# Designing a nanobody against a DUF1871 protein

The target is a DUF1871 domain-containing protein from Bacteroidota.

Target sequence: MNKEHINKVKVLLTEWNPLGKQSVQITDLNNYDTEATDILRHIKKTNTVERINKIINTVMSEAFRIHLDPFKSKNIAEQIHSILNEK

Starting nanobody, numbered sequentially and not by an antibody scheme: QVQLVESGGGLVQAGGSLRLSCAASGFIDGIVLMGWYRQAPGKEREFVAAIRWRTGRTYYADSVKGRFTISRDNAKNTVYLQMNSLKPEDTAVYYCAVFEGSRGGGGGLTAYWGQGTQVTVSS

Here is the predicted structure of the unmutated complex.
Amino acid sequence: MNKEHINKVKVLLTEWNPLGKQSVQITDLNNYDTEATDILRHIKKTNTVERINKIINTVMSEAFRIHLDPFKSKNIAEQIHSILNEK
Amino acid sequence: QVQLVESGGGLVQAGGSLRLSCAASGFIDGIVLMGWYRQAPGKEREFVAAIRWRTGRTYYADSVKGRFTISRDNAKNTVYLQMNSLKPEDTAVYYCAVFEGSRGGGGGLTAYWGQGTQVTVSS
């Protein structure tokens, strides 16, 4: 597991903050460390944006039982795909 | 209609213990986490502890780690806070909170609050 990739994905999830502003009231909830790790554990460099997006939705649904904005989650999937394919 | 019923507050000497309970009723199937907050006179409300409802993962404020333990009984929609080694600085009104996931698009959490229970720790 690449620690630099985990940190970049944590930043993406924190900036997006799909749990909303209430999450800042709970220490360490809004850093998404567990979720970033779980997402990266299930993806490969060769995965499509569509596949990465499905993994994001699965991880978040299992963790939080929330409905994600499909445009925002796809945008995050595109950024994760770019992170994995950086040279 | 959602109701949060808190119990277990009271007066205790420093070094003592109390156990708080909070039962959620009228609540359906969207609980993401439950937790405890506290507010001392003249201070802002602060986070104490929370537990993720499905997984049991816990979160604690640094000031209570090692002394307070949060736990849950999913069948009863009830959260507990075991408070040990109590200090005068723990004196506050303790509020139960429930965080429910948003069912509409756009995500986020909605918070529901109890009325609070007084905890007073004398030296």

Every structure here is a computed model of the two proteins together, so the binding outcomes are predictions, not measurements.

## The CDR3 and CDR2 loops

What does Gly104→Thr do in the nanobody's CDR3?

Result: The substitution is predicted to be harmless, but no help. Threonine adds a branched side chain to a flexible run of glycines, yet the nanobody has no reliable placement on the target with or without it. The starting design stays.

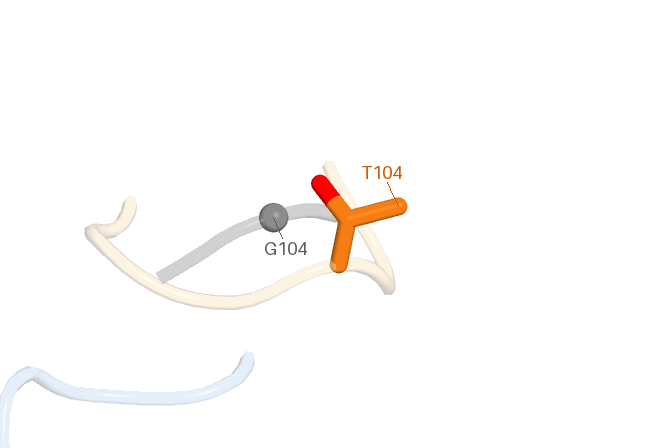
Gly104→Thr, with the old residue in gray and the new in orange; target residues, blue in the close-ups, are too distant to appear here. The close-ups each come from a single predicted structure, whose polar contacts are dashed; the text follows the consensus of the predictions, so the two can differ.

What about Arg54→Gly in CDR2 with Gly104→Ala in CDR3?

Result: Predicted binding is essentially unchanged. One loop sheds a positive charge and the other gains a methyl group, but there is still no well-defined complex to interpret. Neither substitution is kept.

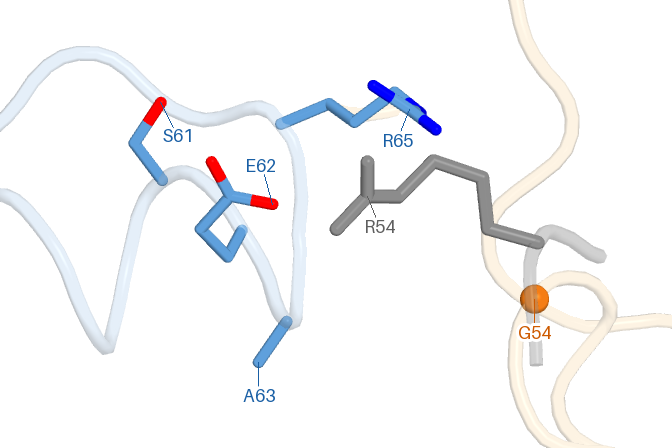
Arg54→Gly near target residues Ser61, Glu62, Ala63 and Arg65.

How does CDR2 respond to Arg52→Phe and Tyr59→Phe?

Result: The pair is predicted to impair binding. It makes the loop more hydrophobic by removing a charge and a hydroxyl. With the placement uncertain both before and after, contacts cannot explain the decline, and the starting design remains.

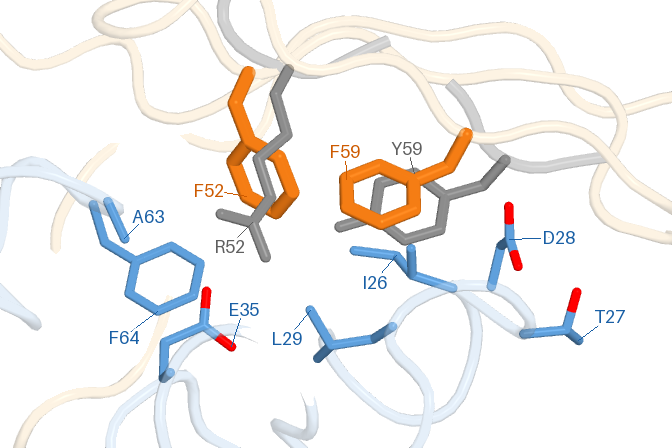
Arg52→Phe and Tyr59→Phe, with target residues including Ile26, Leu29, Glu35 and Phe64.

## CDR1 and its neighboring loops

What happens with Leu33→Ala in CDR1 and Gly104→Thr in CDR3?

Result: This variant is predicted to improve binding. The nanobody now takes up a definite position, with its Ala33 grazing the target's Ile26 and Leu29, while its Thr104 makes no consistent contact.

Gly104→Thr alone makes no difference, which points to Leu33→Ala as the deciding change, at least alongside Thr104. A smaller side chain may help this version of the nanobody settle against the two hydrophobic target residues. Both substitutions carry forward into the best design so far.

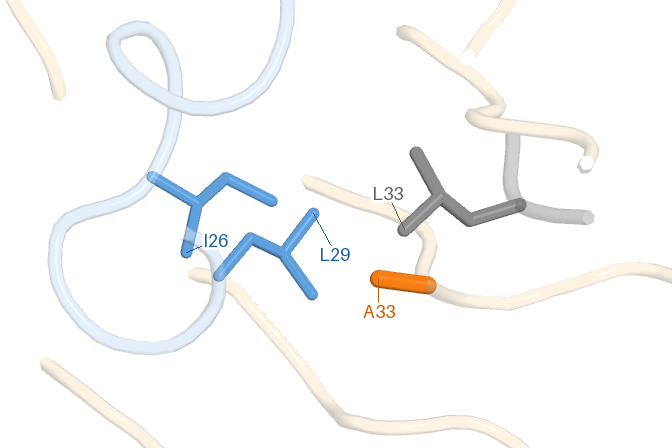
Leu33→Ala beside the target's Ile26 and Leu29.

What if CDR1 takes Asp29→Tyr and Ala33→Leu?

Result: The combination is expected to reduce affinity. Beforehand, the nanobody's Asp29 lightly touches target Arg65, an opposite charge, and its Ala33 sits at the edge of target Ile26 and Leu29. Afterward, the placement is uncertain again. The lost charge or the added bulk at either site could be responsible, and both substitutions are dropped.

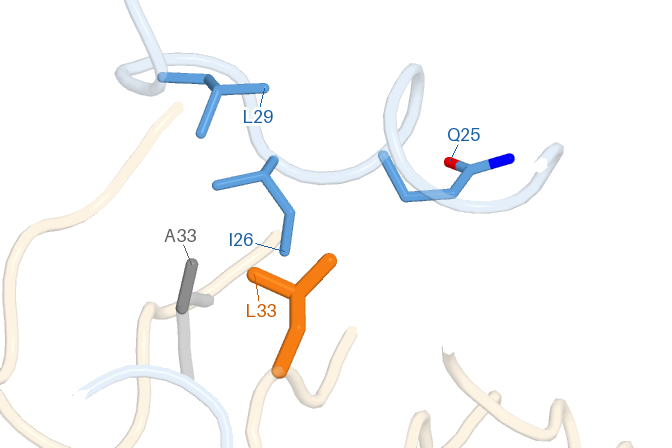
Ala33→Leu with target residues Gln25, Ile26 and Leu29.

Where do Gly30→Ser in CDR1 and Arg103→Gln in CDR3 lead?

Result: Expected affinity stays about the same. Nanobody position 30 has no lasting contact as either residue. At 103, an arginine close to the similarly charged target Arg65 gives way to a glutamine that hydrogen bonds to that residue's backbone. The exchange looks chemically attractive, but the pair brings no net gain and is not adopted.

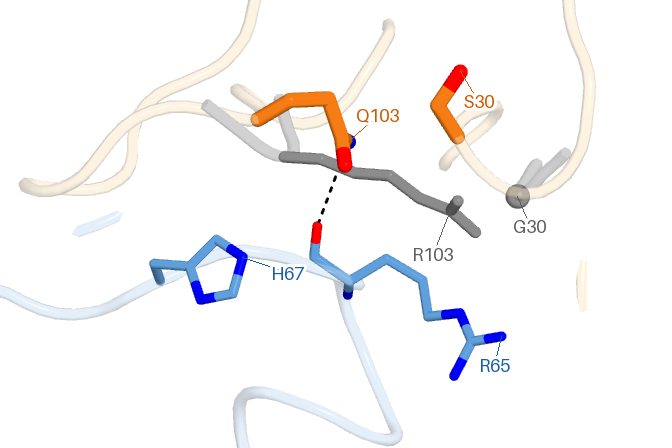
Arg103→Gln and Gly30→Ser, shown with the target's Arg65 and His67.

## Around the target's Gln25 and Ile26

How do Arg54→Met in CDR2 and Phe99→Leu in CDR3 fare?

Result: Together they are predicted to be harmful. In the best design so far, nanobody Arg54 hydrogen bonds to the backbone of target Glu62, and nanobody Phe99 rests against target Gln25 and Ile26. Methionine's side chain cannot donate that bond, and leucine lacks the ring's broad face. Either loss might explain why the variant has no dependable placement, and it is set aside.

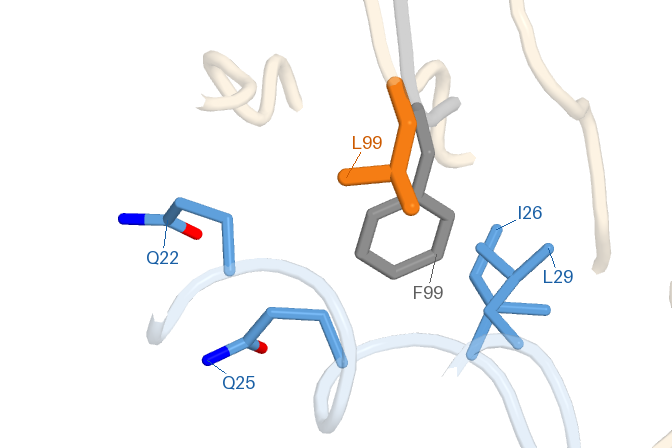
Phe99→Leu among target residues Gln22, Gln25, Ile26 and Leu29.

What comes of Phe99→Thr and Gly107→Tyr, both in CDR3?

Result: These substitutions are predicted to impair binding, and the complex becomes poorly defined. Threonine offers much less surface than phenylalanine to target Gln25 and Ile26. Meanwhile, nanobody Gly107 skims target Pro18, Ile66 and His67, where a tyrosine may not fit. The two effects cannot be separated, and neither change is kept.

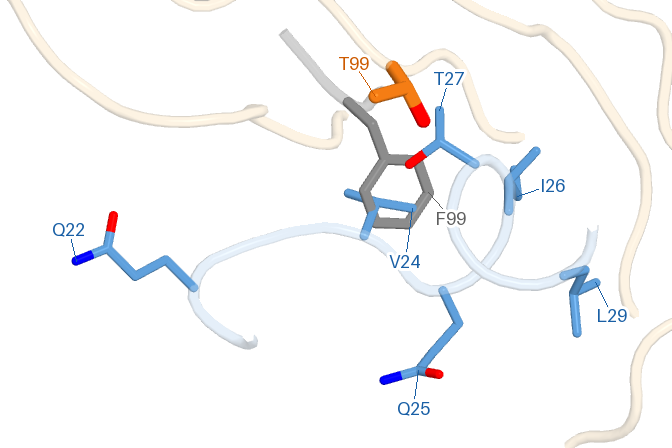
Phe99→Thr with nearby target residues including Gln22, Gln25 and Ile26.

What is the effect of Val32→Leu in CDR1 with Phe99→Leu?

Result: Affinity is expected to fall, so the pair is discarded. The nanobody's Val32 nestles against target Leu29 and Phe64, where a longer side chain might crowd, and the ring against Gln25 and Ile26 is again removed. No reliable placement survives. All three variants that replace Phe99 do worse, suggesting that the ring matters, although each carries a second substitution.

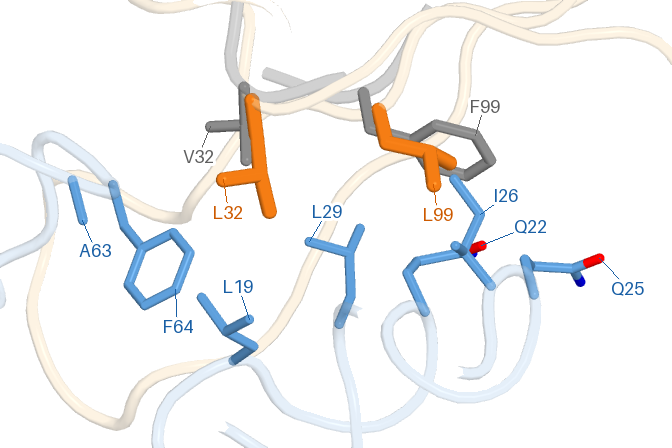
Val32→Leu and Phe99→Leu laid onto the earlier design's pose, with target residues including Gln25, Ile26, Leu29 and Phe64.

## CDR3 and the target's Arg65 to Pro70 stretch

Does Thr110→Ile in CDR3 change anything?

Result: It is predicted to be helpful. Neither threonine nor isoleucine touches the target consistently, so the contacts do not explain the gain. Isoleucine keeps threonine's branching while losing its hydroxyl, and might act through the shape of the loop. Ile110 joins the best design so far.

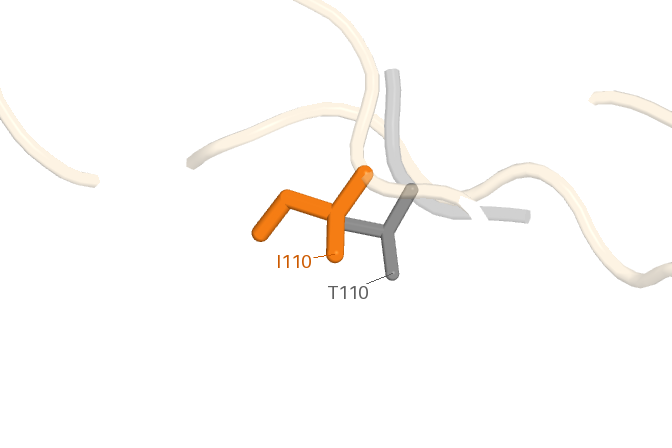
Thr110→Ile, with no target residue near enough to draw.

How about Arg54→Phe in CDR2 with Ser102→Val in CDR3?

Result: This variant is expected to reduce affinity sharply. Nanobody Arg54 now lies near target Arg65, so removing its charge might seem useful, while nanobody Ser102 brushes target Arg65, Ile66 and His67. With both made hydrophobic, the nanobody loses its defined position. This partly polar stretch may suit the replacements poorly, though neither can be singled out. Both are left behind.

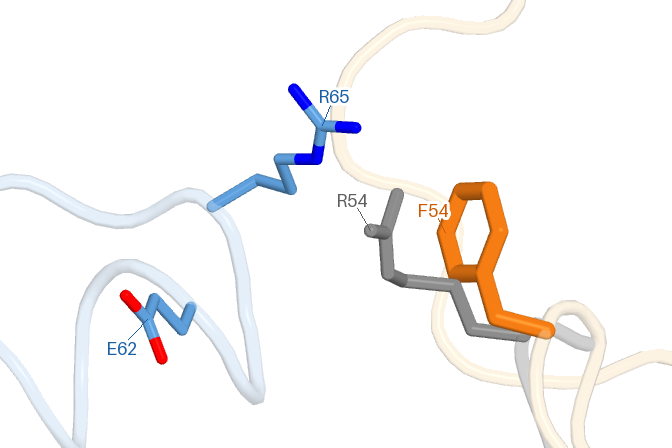
Arg54→Phe laid onto the earlier design's pose, beside target Glu62 and Arg65.

What does Gly105→Val do in CDR3?

Result: It is predicted to impair binding severely. Gly105 has no stable target contact to lose, yet valine leaves the placement uncertain. Glycine allows backbone shapes that valine resists, so the loop may struggle to adjust in this particular design. The best design so far is unchanged.

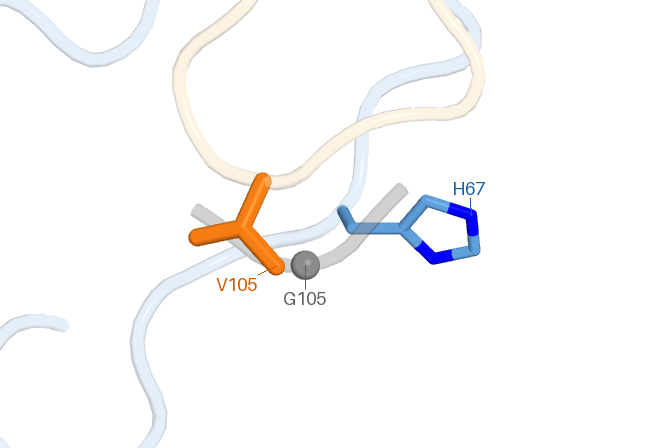
Gly105→Val near the target's His67.

What happens when Ala33→Leu in CDR1 accompanies Gly105→Val?

Result: The pair is predicted to improve binding greatly. Where nanobody Ala33 only grazes target Ile26, Leu33 presses against target Leu29, a good hydrophobic match. Val105, unlike the glycine it replaces, makes light contact with target His67, Leu68, Asp69 and Pro70.

The interface also rearranges. Nanobody Phe99 gains packing against target Gln22, and nanobody Gly106 forms a backbone-to-backbone hydrogen bond with target His67. The nanobody gives up its Gly108 backbone bond to target Pro18 and its Ala50 packing against target Ile26, and its Arg103 no longer sits close to target Arg65.

Val105 is predicted to be harmful with Ala33, and Leu33 appears in earlier designs with no settled placement. The likely inference is that they depend on each other here, with leucine supporting a shifted arrangement that accommodates valine. Both carry forward.

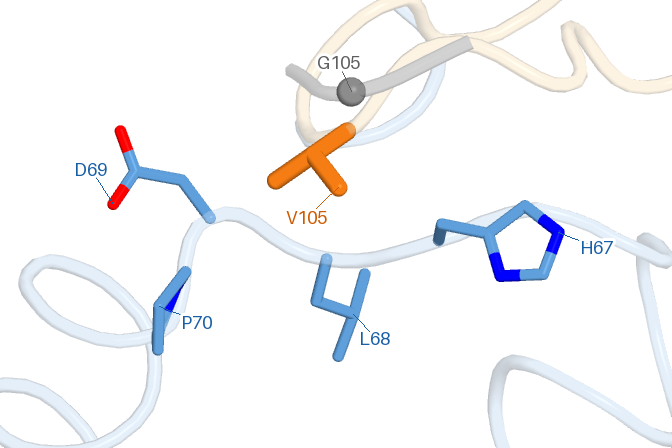
Gly105→Val alongside target residues His67, Leu68, Asp69 and Pro70.

## Around the target's Leu29, Glu35 and Phe64

What follows from Arg52→Gln and Arg57→Tyr in CDR2?

Result: A large loss of affinity is expected. Nanobody Arg52 forms a salt bridge with target Glu35 and leans on Phe64, while nanobody Arg57 forms a salt bridge with target Asp33 and a hydrogen bond to Thr34. Neutral replacements cannot preserve that charge pairing, which probably explains why no clear complex emerges. Both arginines stay, though their separate contributions are unknown.

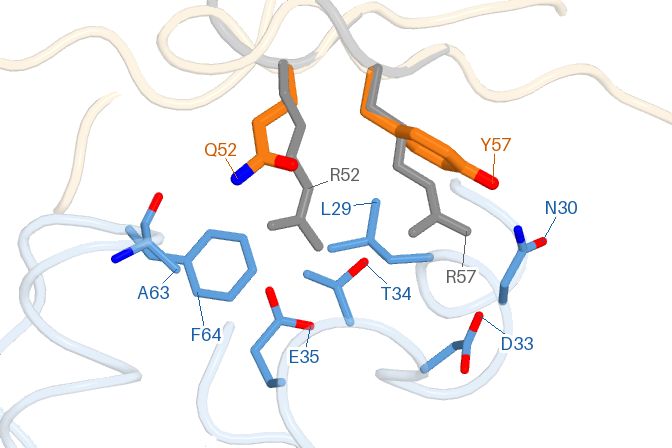
Arg52→Gln and Arg57→Tyr laid onto the earlier design's pose, with target residues including Asp33, Thr34, Glu35 and Phe64.

How does CDR1 take Leu33→Trp?

Result: The substitution is predicted to be very harmful. Leucine fits against target Leu29, whereas tryptophan leaves the nanobody without a reliable position. Alanine and leucine can each be accommodated in the right setting, so the double ring is probably too large for the site. Leu33 is retained.

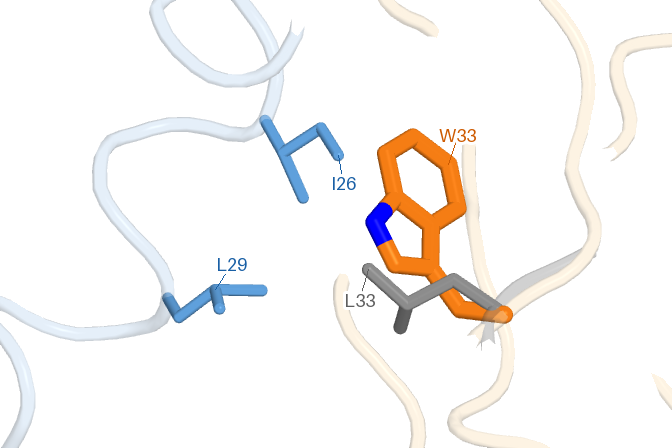
Leu33→Trp laid onto the earlier design's pose, next to target Ile26 and Leu29.

And Gly101→Leu in CDR3?

Result: Predicted binding drops steeply. The nanobody's Gly101 just reaches target Phe64, Arg65 and Ile66, and with leucine the complex is no longer well defined. The loop may pass too close to admit a large side chain, or may need glycine's flexibility. Gly101 stays.

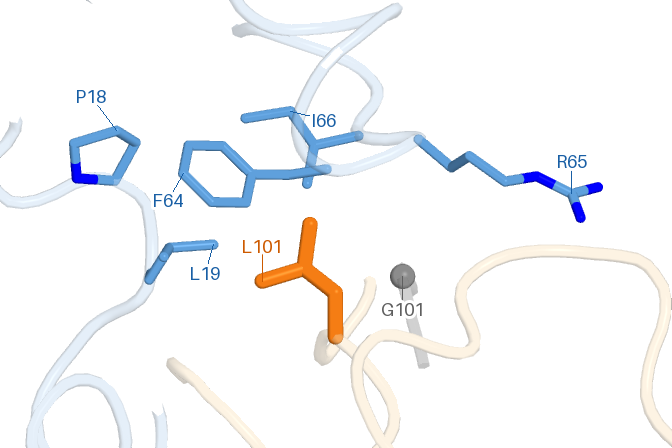
Gly101→Leu with target residues Pro18, Leu19, Phe64, Arg65 and Ile66.

## CDR3 beside the target's Gln22 and His67

What do Arg103→His and Ala111→Val do in CDR3?

Result: They are expected to enhance affinity. Nanobody position 103 still touches target His67 only lightly, and position 111 still rests on target Gln22, now with a larger side chain. Elsewhere, the nanobody's Ala50 and Tyr59 gain packing against target Ile26. A subtle shift toward a closer fit may explain the benefit, but neither substitution can take sole credit. Both are kept.

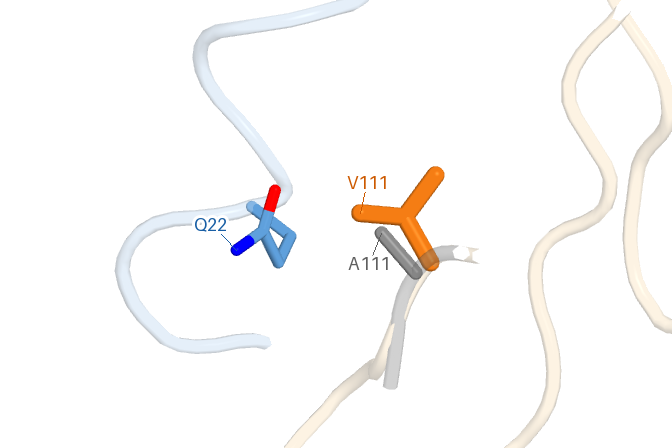
Ala111→Val beside the target's Gln22.

## The assembled interface

This last variant is the best overall, with predicted binding far better than that of the starting nanobody.

Final sequence: QVQLVESGGGLVQAGGSLRLSCAASGFIDGIVLMGWYRQAPGKEREFVAAIRWRTGRTYYADSVKGRFTISRDNAKNTVYLQMNSLKPEDTAVYYCAVFEGSHTVGGGLIVYWGQGTQVTVSS

It carries Arg103→His, Gly104→Thr, Gly105→Val, Thr110→Ile and Ala111→Val, all in CDR3, while position 33 is back to its original leucine. The interface is modeled with confidence. Most of its contacts come from residues present at the start, suggesting that the substitutions largely help those residues settle into place.

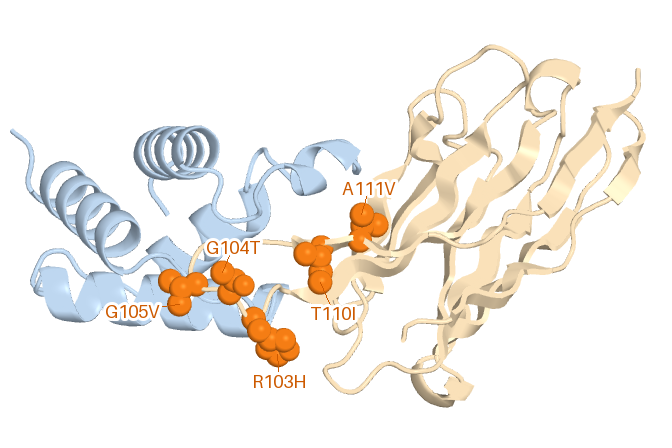
The final complex, with the target in pale blue, the nanobody in pale orange and side chains that differ from the start as orange spheres.

## What this target wants from a binder

The predictions favor hydrophobic and aromatic side chains around the target's Gln22 to Leu29 stretch. Target Ile26 is central, surrounded by the nanobody's Leu33, Phe47, Ala50, Tyr59 and Phe99. Framework Tyr37 hydrogen bonds to the backbone of target Gln25, and the nanobody's Phe99 and Val111 cover target Gln22.

Nearby, they favor positive, hydrogen-bonding side chains in CDR2: Arg52 pairs with target Glu35, and Arg57 bonds to target Thr34. In CDR1, a compact Val32 lies against target Phe64 and Arg65, and Asp29 makes a backbone hydrogen bond with that arginine. CDR3 attaches through its own backbone, from Gly106 to target His67 and from Leu109 to target Leu19.

The modeled outcomes argue against tryptophan at nanobody position 33 and leucine at 101. On the less direct evidence of paired substitutions, they also discourage replacing Phe99, neutralizing Arg52 and Arg57, or making positions 54 and 102 hydrophobic. They favor Val105 only in the company of Leu33, so those two positions are best chosen together.